Substitutions in a nanobody against a bacterial nucleotidyltransferase domain protein

The target was a bacterial polymerase beta nucleotidyltransferase domain-containing protein.

Target sequence: MSSFADQRKKRLRTELDRLVERLVALYQPERVIVFGSLAHDQVGDWSDLDIAVIKQTNLPFLDRLLEVSLLVKPKVAADIVVYTPQEYKDMKQDGGSFVDEIERGRVVYDAERASVA

Starting nanobody sequence: QVQLQESGGGLVQAGGSLRLSCAASGRTFGIASMGWFRQAPGKEREFVTAIRWSSGSANYADSVKGRFTISRDNAKNTAYLQMNSLKPEDTAVYYCAGVVSRSPDGRKYRVYWGQGTQVTVSS

This is the structural model for those sequences.
Amino acid sequence: MSSFADQRKKRLRTELDRLVERLVALYQPERVIVFGSLAHDQVGDWSDLDIAVIKQTNLPFLDRLLEVSLLVKPKVAADIVVYTPQEYKDMKQDGGSFVDEIERGRVVYDAERASVA
Amino acid sequence: QVQLQESGGGLVQAGGSLRLSCAASGRTFGIASMGWFRQAPGKEREFVTAIRWSSGSANYADSVKGRFTISRDNAKNTAYLQMNSLKPEDTAVYYCAGVVSRSPDGRKYRVYWGQGTQVTVSS
């Protein structure tokens, strides 16, 4: 039961949980989506985390990436992108293989579903 | 995989100057941005400055405006931080960070961090 790919998958899932917890606590995004190999259970020995974060912000795109990296401090190879809700909506309207890949991903946090009493 | 290496830190008297360098090496589809952060003892790491690689435009934290200047050499994949009129409160470990394109279509990015270089400003 313990192939190298299975061990990589466990590492990525553990890190994903940590990243989401930190994002929720420190960044307060609208949504977090994992996509790519982990989202489809296709993790190989060298797979990375692919994460899209939906967050309302006035920061330019590249500054968002620096801010998130500082906040979450990834411990595995992780590609994180941040779009505003409007930017993501526009991407979906325009279409393309990248936004389709994100749409096939798994929503791992959604602020609208995380309401508490 | 990309590595960032800072250099140029050291001890300097207040009012003095230092120049830091950050060189990126390894496989990349291009650098999109580089910047500097700093961490003083007992404090959180904080933003200092960043430069957009293609345009050369930069932004600065208020505490360093007019004293620090970031620049880059696209051919050498290197960013430079000129620090003038240094004050004791500028004492910190300075970390380089780079936003690097991970795909030819420019859709994936990764942030890499350097190991840090100590800057100590004595009175």

All structures here were computed, so every effect on binding is a prediction rather than a measurement.

The first variant carried S33K in the nanobody's CDR1, and predicted affinity rose. Serine had rested against target L62. Lysine kept that contact, reached target L66 and formed a salt bridge with target D63, which binder R52 gave up. A long hydrocarbon stem with a positive tip probably suited this helix, where leucines flank an acid. This variant became the parent sequence.

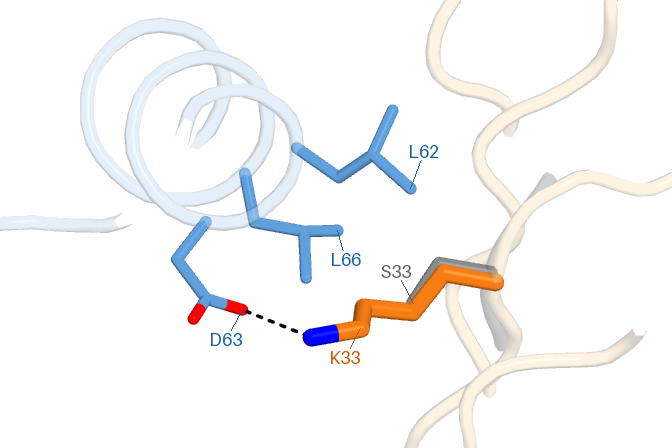
S33K with target L62, D63 and L66, showing the old side chain in gray, the new one in orange and target residues in blue. These views use one predicted model apiece and draw its polar contacts as dashes; only those that persist from model to model count as bonds in the text.

With R102L in CDR3, predicted affinity was lower than for the parent sequence. Arginine had formed salt bridges with target D48 and D79, whereas leucine only grazed D79. Its inability to offer these acids a polar partner was the likely cost, and R102 stayed.

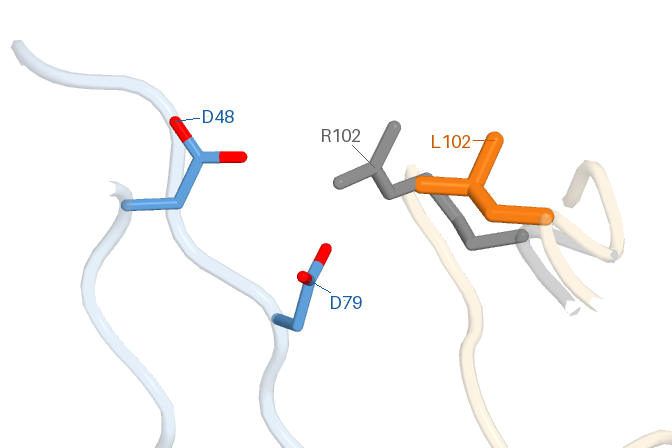
R102L beside target D48 and D79.

Y109I, also in CDR3, sent computed binding down sharply. Tyrosine had lain against F61, L62 and L65 on the target helix, but isoleucine reached only L65. Hydrophobic character alone seemed insufficient without the length and breadth of the ring.

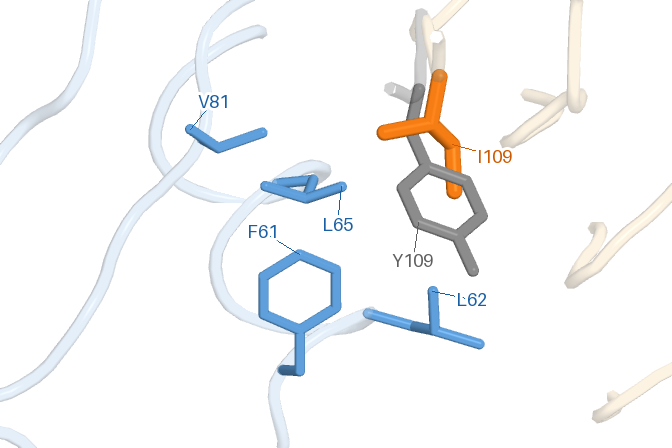
Y109I with target F61, L62, L65 and V81.

The CDR3 substitution K108D was predicted to diminish binding greatly. Lysine had paired with target D50 and leaned on target F98. The variant could not be placed reliably on the target, so its contacts were unknown, although repulsion between the new aspartate and D50 was a plausible cause.

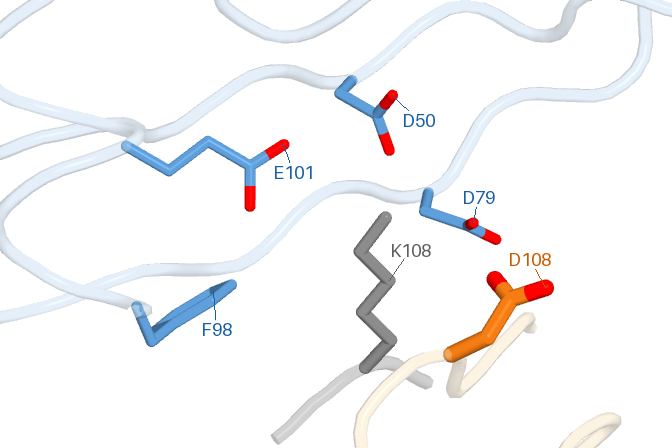
K108D laid onto the parent's pose, with target D50, D79, F98 and E101.

Predicted affinity fell steeply with R102P. The salt bridges to target D48 and D79 disappeared, and proline scarcely met D79. Binder K108 gained a contact with D79 without making up the loss. Besides lacking a polar side chain, proline may have constrained the CDR3 backbone unfavorably.

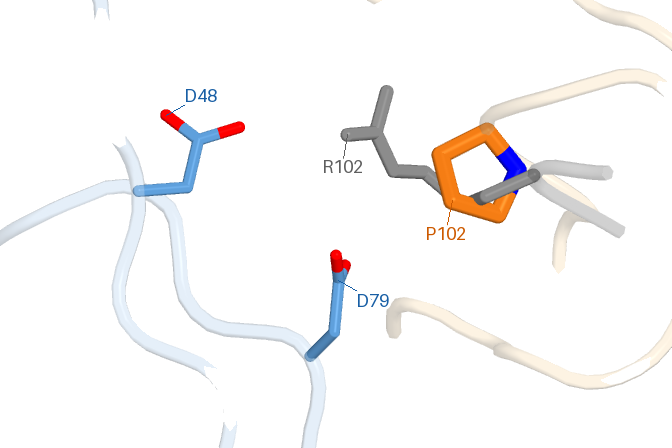
R102P near target D48 and D79.

For R110N in CDR3, predicted affinity was far lower. Arginine had formed salt bridges with target D48 and D79, lain against target A77 and hydrogen-bonded to the backbone of target A78. No dependable binding arrangement emerged for the variant. Asparagine presumably lacked the reach and charge to maintain that network.

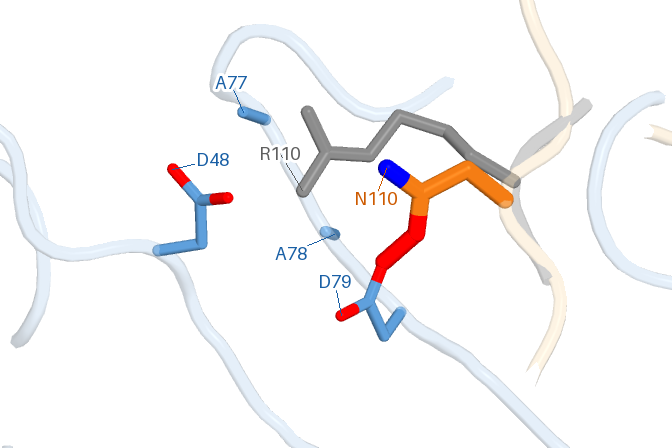
R110N with target D48, A77, A78 and D79.

The next variant carried R102F, and computed binding dropped a long way. Where arginine had engaged target D48 and D79, phenylalanine made no lasting contact with the target. A bulky nonpolar ring appeared poorly matched to this acidic patch.

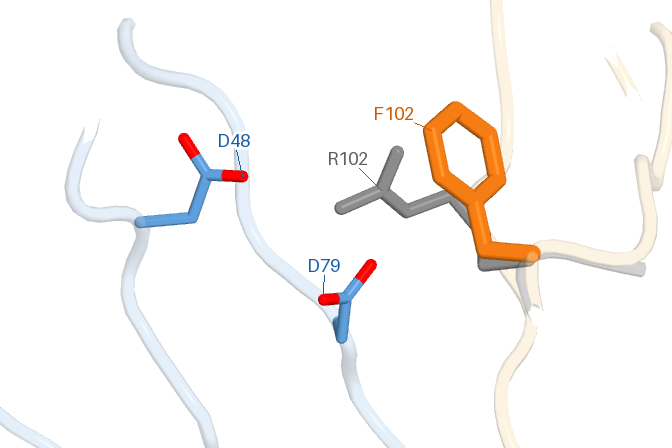
R102F alongside target D48 and D79.

R110D lowered predicted affinity by a wide margin. It removed the arginine that had linked target D48, A77, A78 and D79, and the modeled complex was too uncertain to show what replaced those contacts. A short, negative side chain would be expected to fare badly among the target's aspartates.

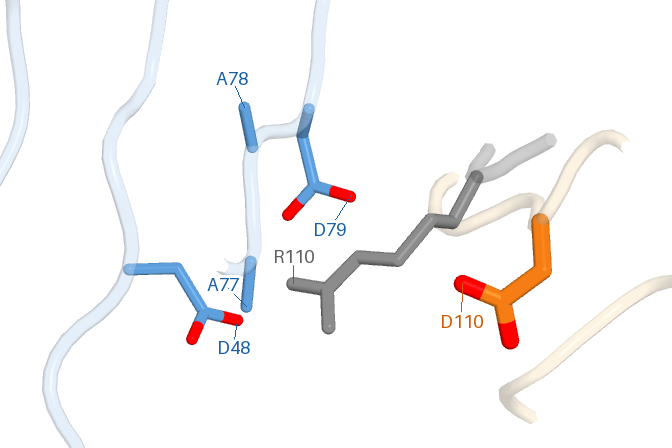
R110D with target D48, A77, A78 and D79.

Back in CDR1, K33N was predicted to diminish binding substantially. Asparagine still touched target L62, but it lost target L66 and offered target D63 a hydrogen bond in place of the salt bridge. A new contact between binder V99 and target L65 did not compensate. Lysine's charge, its length or both evidently mattered.

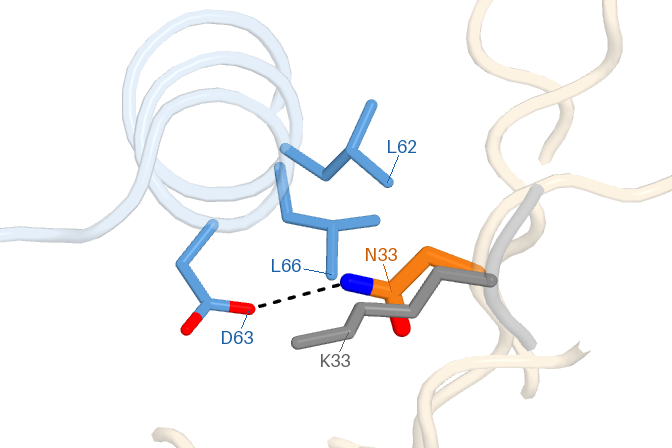
K33N against target L62, D63 and L66.

When K33A was combined with R107L in CDR3, predicted affinity fell heavily. Alanine only brushed target L62 and lost target L66 and D63, although binder R52 recovered its salt bridge to D63. Leucine at 107 rested on target F98, as arginine had. The contacts pointed toward position 33 as the source of the loss, but neither substitution was tested alone.

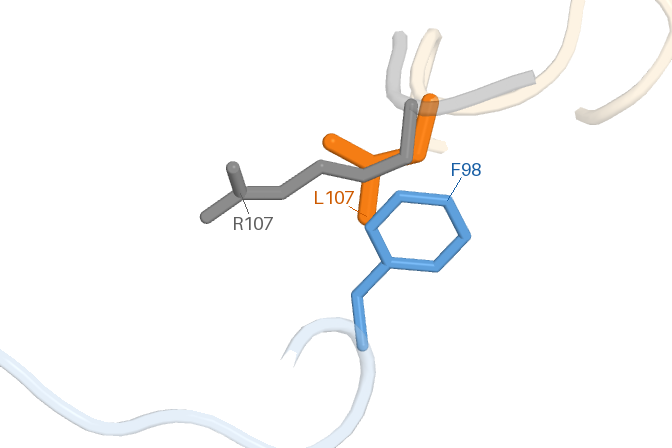
R107L next to target F98.

R102N left predicted affinity about the same. The salt bridges to target D48 and D79 were gone, yet asparagine stayed against D79 and hydrogen-bonded to it. Elsewhere, binder K108 gained contact with D79, and binder V111 lost target L66. The result suggested that a polar contact with D79 could serve at position 102 even without a positive charge. With no gain, the parent sequence kept R102.

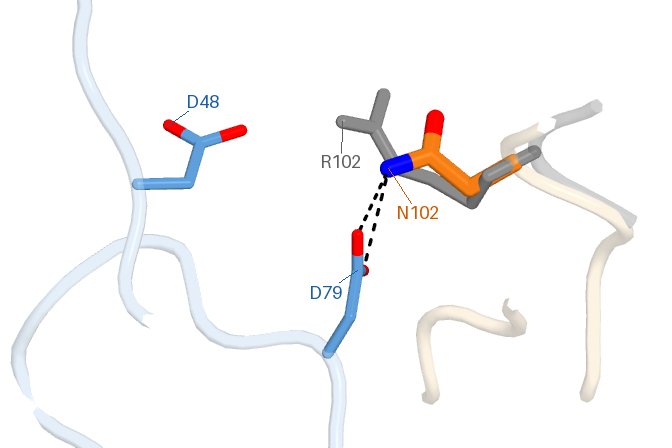
R102N with target D48 and D79.

Pairing K33T with P104D in CDR3 drove computed binding far down. Threonine hardly reached target L62 and lost lysine's contacts with target D63 and L66, while binder V111 also parted from L66. Position 104 had no persistent target contact as either proline or aspartate. Losing the lysine could explain the result, though a change in loop shape or charge from P104D may have contributed.

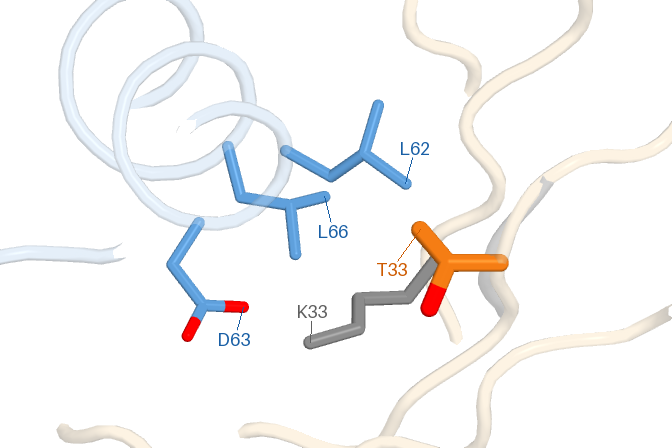
K33T with target L62, D63 and L66.

Predicted affinity was lower with V111T in CDR3. Valine had nestled against target L65, L66 and S69, and threonine retained only S69, while binder V99 picked up L65. The two side chains are similar in shape, so placing a hydroxyl where a methyl had faced leucines was the probable drawback.

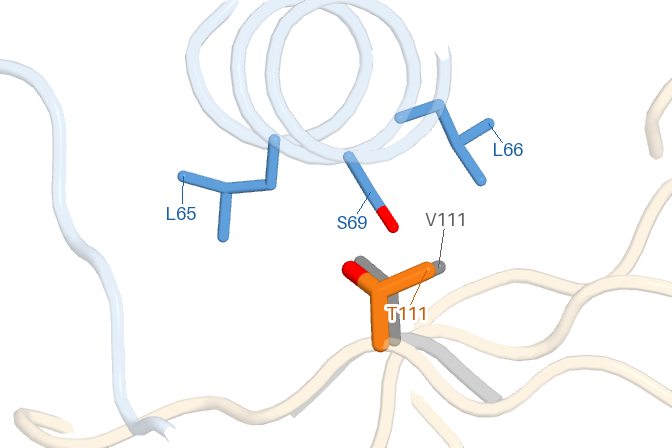
V111T beside target L65, L66 and S69.

A variant with both V99I and Y109N in CDR3 had much lower predicted affinity. Isoleucine kept valine's contact with target L66 and added target L62, while binder K33 stopped packing against these leucines. Asparagine at 109 merely skimmed target F61, L62 and L65, where the ring had sat, along with target D79 and I80. Loss of the ring fitted the earlier Y109I result, but the separate effect of V99I remained unknown.

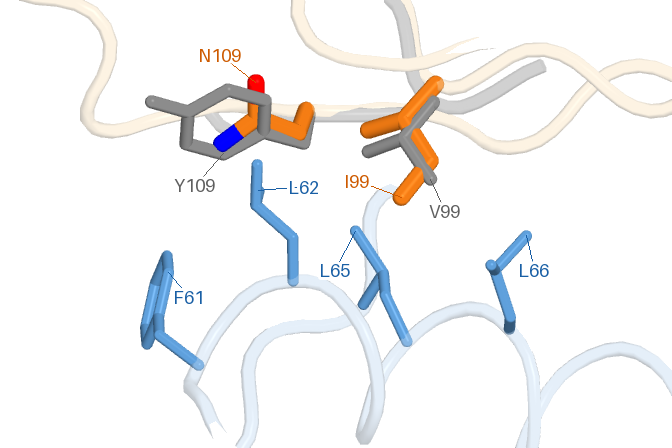
Y109N and V99I with target F61, L62, L65 and L66.

Computed binding went down with R102A. Alanine gave up the salt bridges to target D48 and D79 and made only faint contact with D79, and binder V111 lost target L66. Among the replacements at 102, only asparagine had hydrogen-bonded to D79, and only it had matched the parent sequence. The larger penalties for proline and phenylalanine may have reflected additional problems of shape.

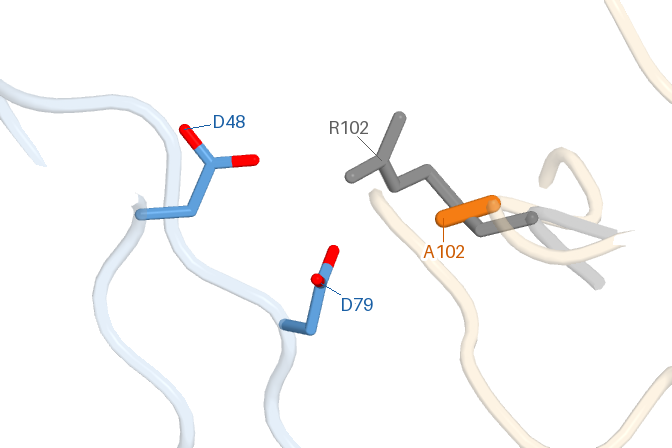
R102A near target D48 and D79.

R110S brought a large fall in predicted affinity. Serine hydrogen-bonded to target D79, but the salt bridges and the contacts with target D48, A77 and A78 vanished. A neutral hydrogen bond had been tolerated at 102, whereas position 110 seemed to depend on arginine's fuller set of interactions.

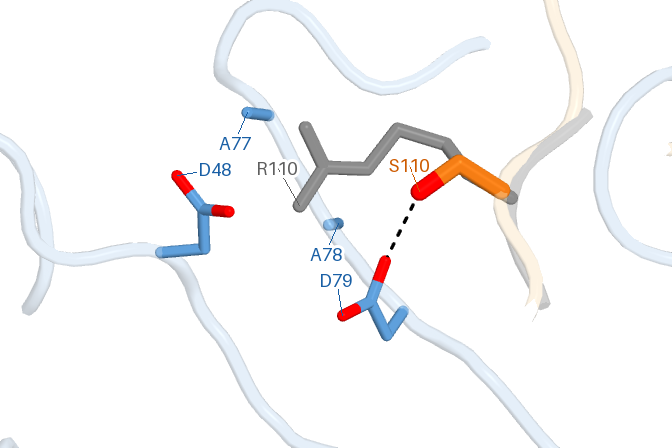
R110S with target D48, A77, A78 and D79.

Together, R52V in CDR2 and K108R were predicted to boost binding. Arginine at 108 preserved lysine's contacts with target D50 and F98 and added a salt bridge to target E101, probably because its longer side chain and broad charged head could span the acids. R52 had only grazed target L62 in the parent sequence, and valine made no consistent contact. The added bridge was a plausible explanation, although the substitutions were not tested separately. Both were carried into the new parent sequence.

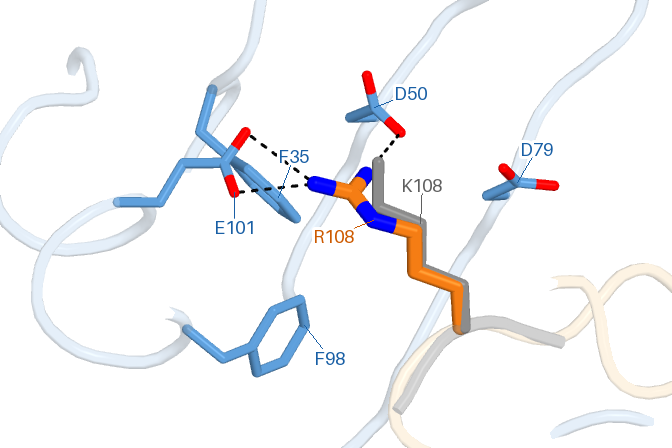
K108R among target F35, D50, D79, F98 and E101.

Against this parent sequence, V99A with R108S gave far lower predicted affinity. Alanine nearly lost valine's contact with target L66. Serine lost target D50, E101 and F98 and only brushed target D79. Binder V111 regained L66 without rescuing the variant. Both shortened side chains gave up contacts, so the loss could not be assigned to either, and neither substitution was kept.

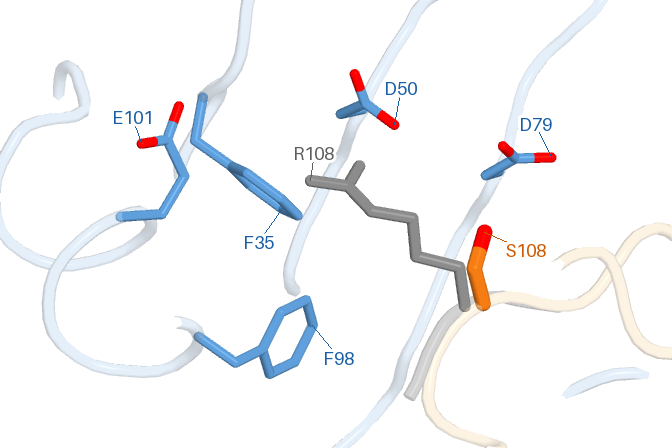
R108S with target F35, D50, D79, F98 and E101.

The best design overall carried S33K, R52V and K108R. Its predicted affinity was higher than that of the starting nanobody, and its interface was modeled with confidence.

Final nanobody sequence: QVQLQESGGGLVQAGGSLRLSCAASGRTFGIAKMGWFRQAPGKEREFVTAIVWSSGSANYADSVKGRFTISRDNAKNTAYLQMNSLKPEDTAVYYCAGVVSRSPDGRRYRVYWGQGTQVTVSS

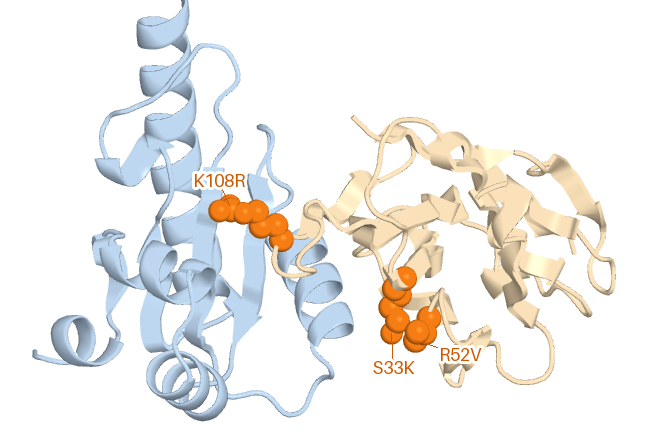
The whole final complex, with the target in pale blue, the nanobody in pale orange and the side chains that differ from the start as orange spheres.

The predictions favored a binder that covered the target's hydrophobic helix and supplied long, positive side chains to the nearby acids. On the helix, they favored a broad aromatic residue at binder 109 over target F61, L62 and L65, nonpolar valine at binder 111, and lysine at binder 33 to lie across the leucines and pair with target D63. Binder A32 and V99 and framework residues F37, R45 and W113 completed this surface, while binder R107 rested on target F98, though none of these was varied alone.

At the acidic patches, the predictions favored arginine at binder 110 for target D48 and D79, and a basic residue at binder 108, where arginine, introduced alongside R52V, reached target D50 and E101. Binder 102 did best with a polar partner for target D79, either arginine or asparagine. The predictions argued against aspartate at 108 or 110, nonpolar residues at 102, a hydroxyl at 111, and shorter side chains in place of the binder's K33, Y109 or R110.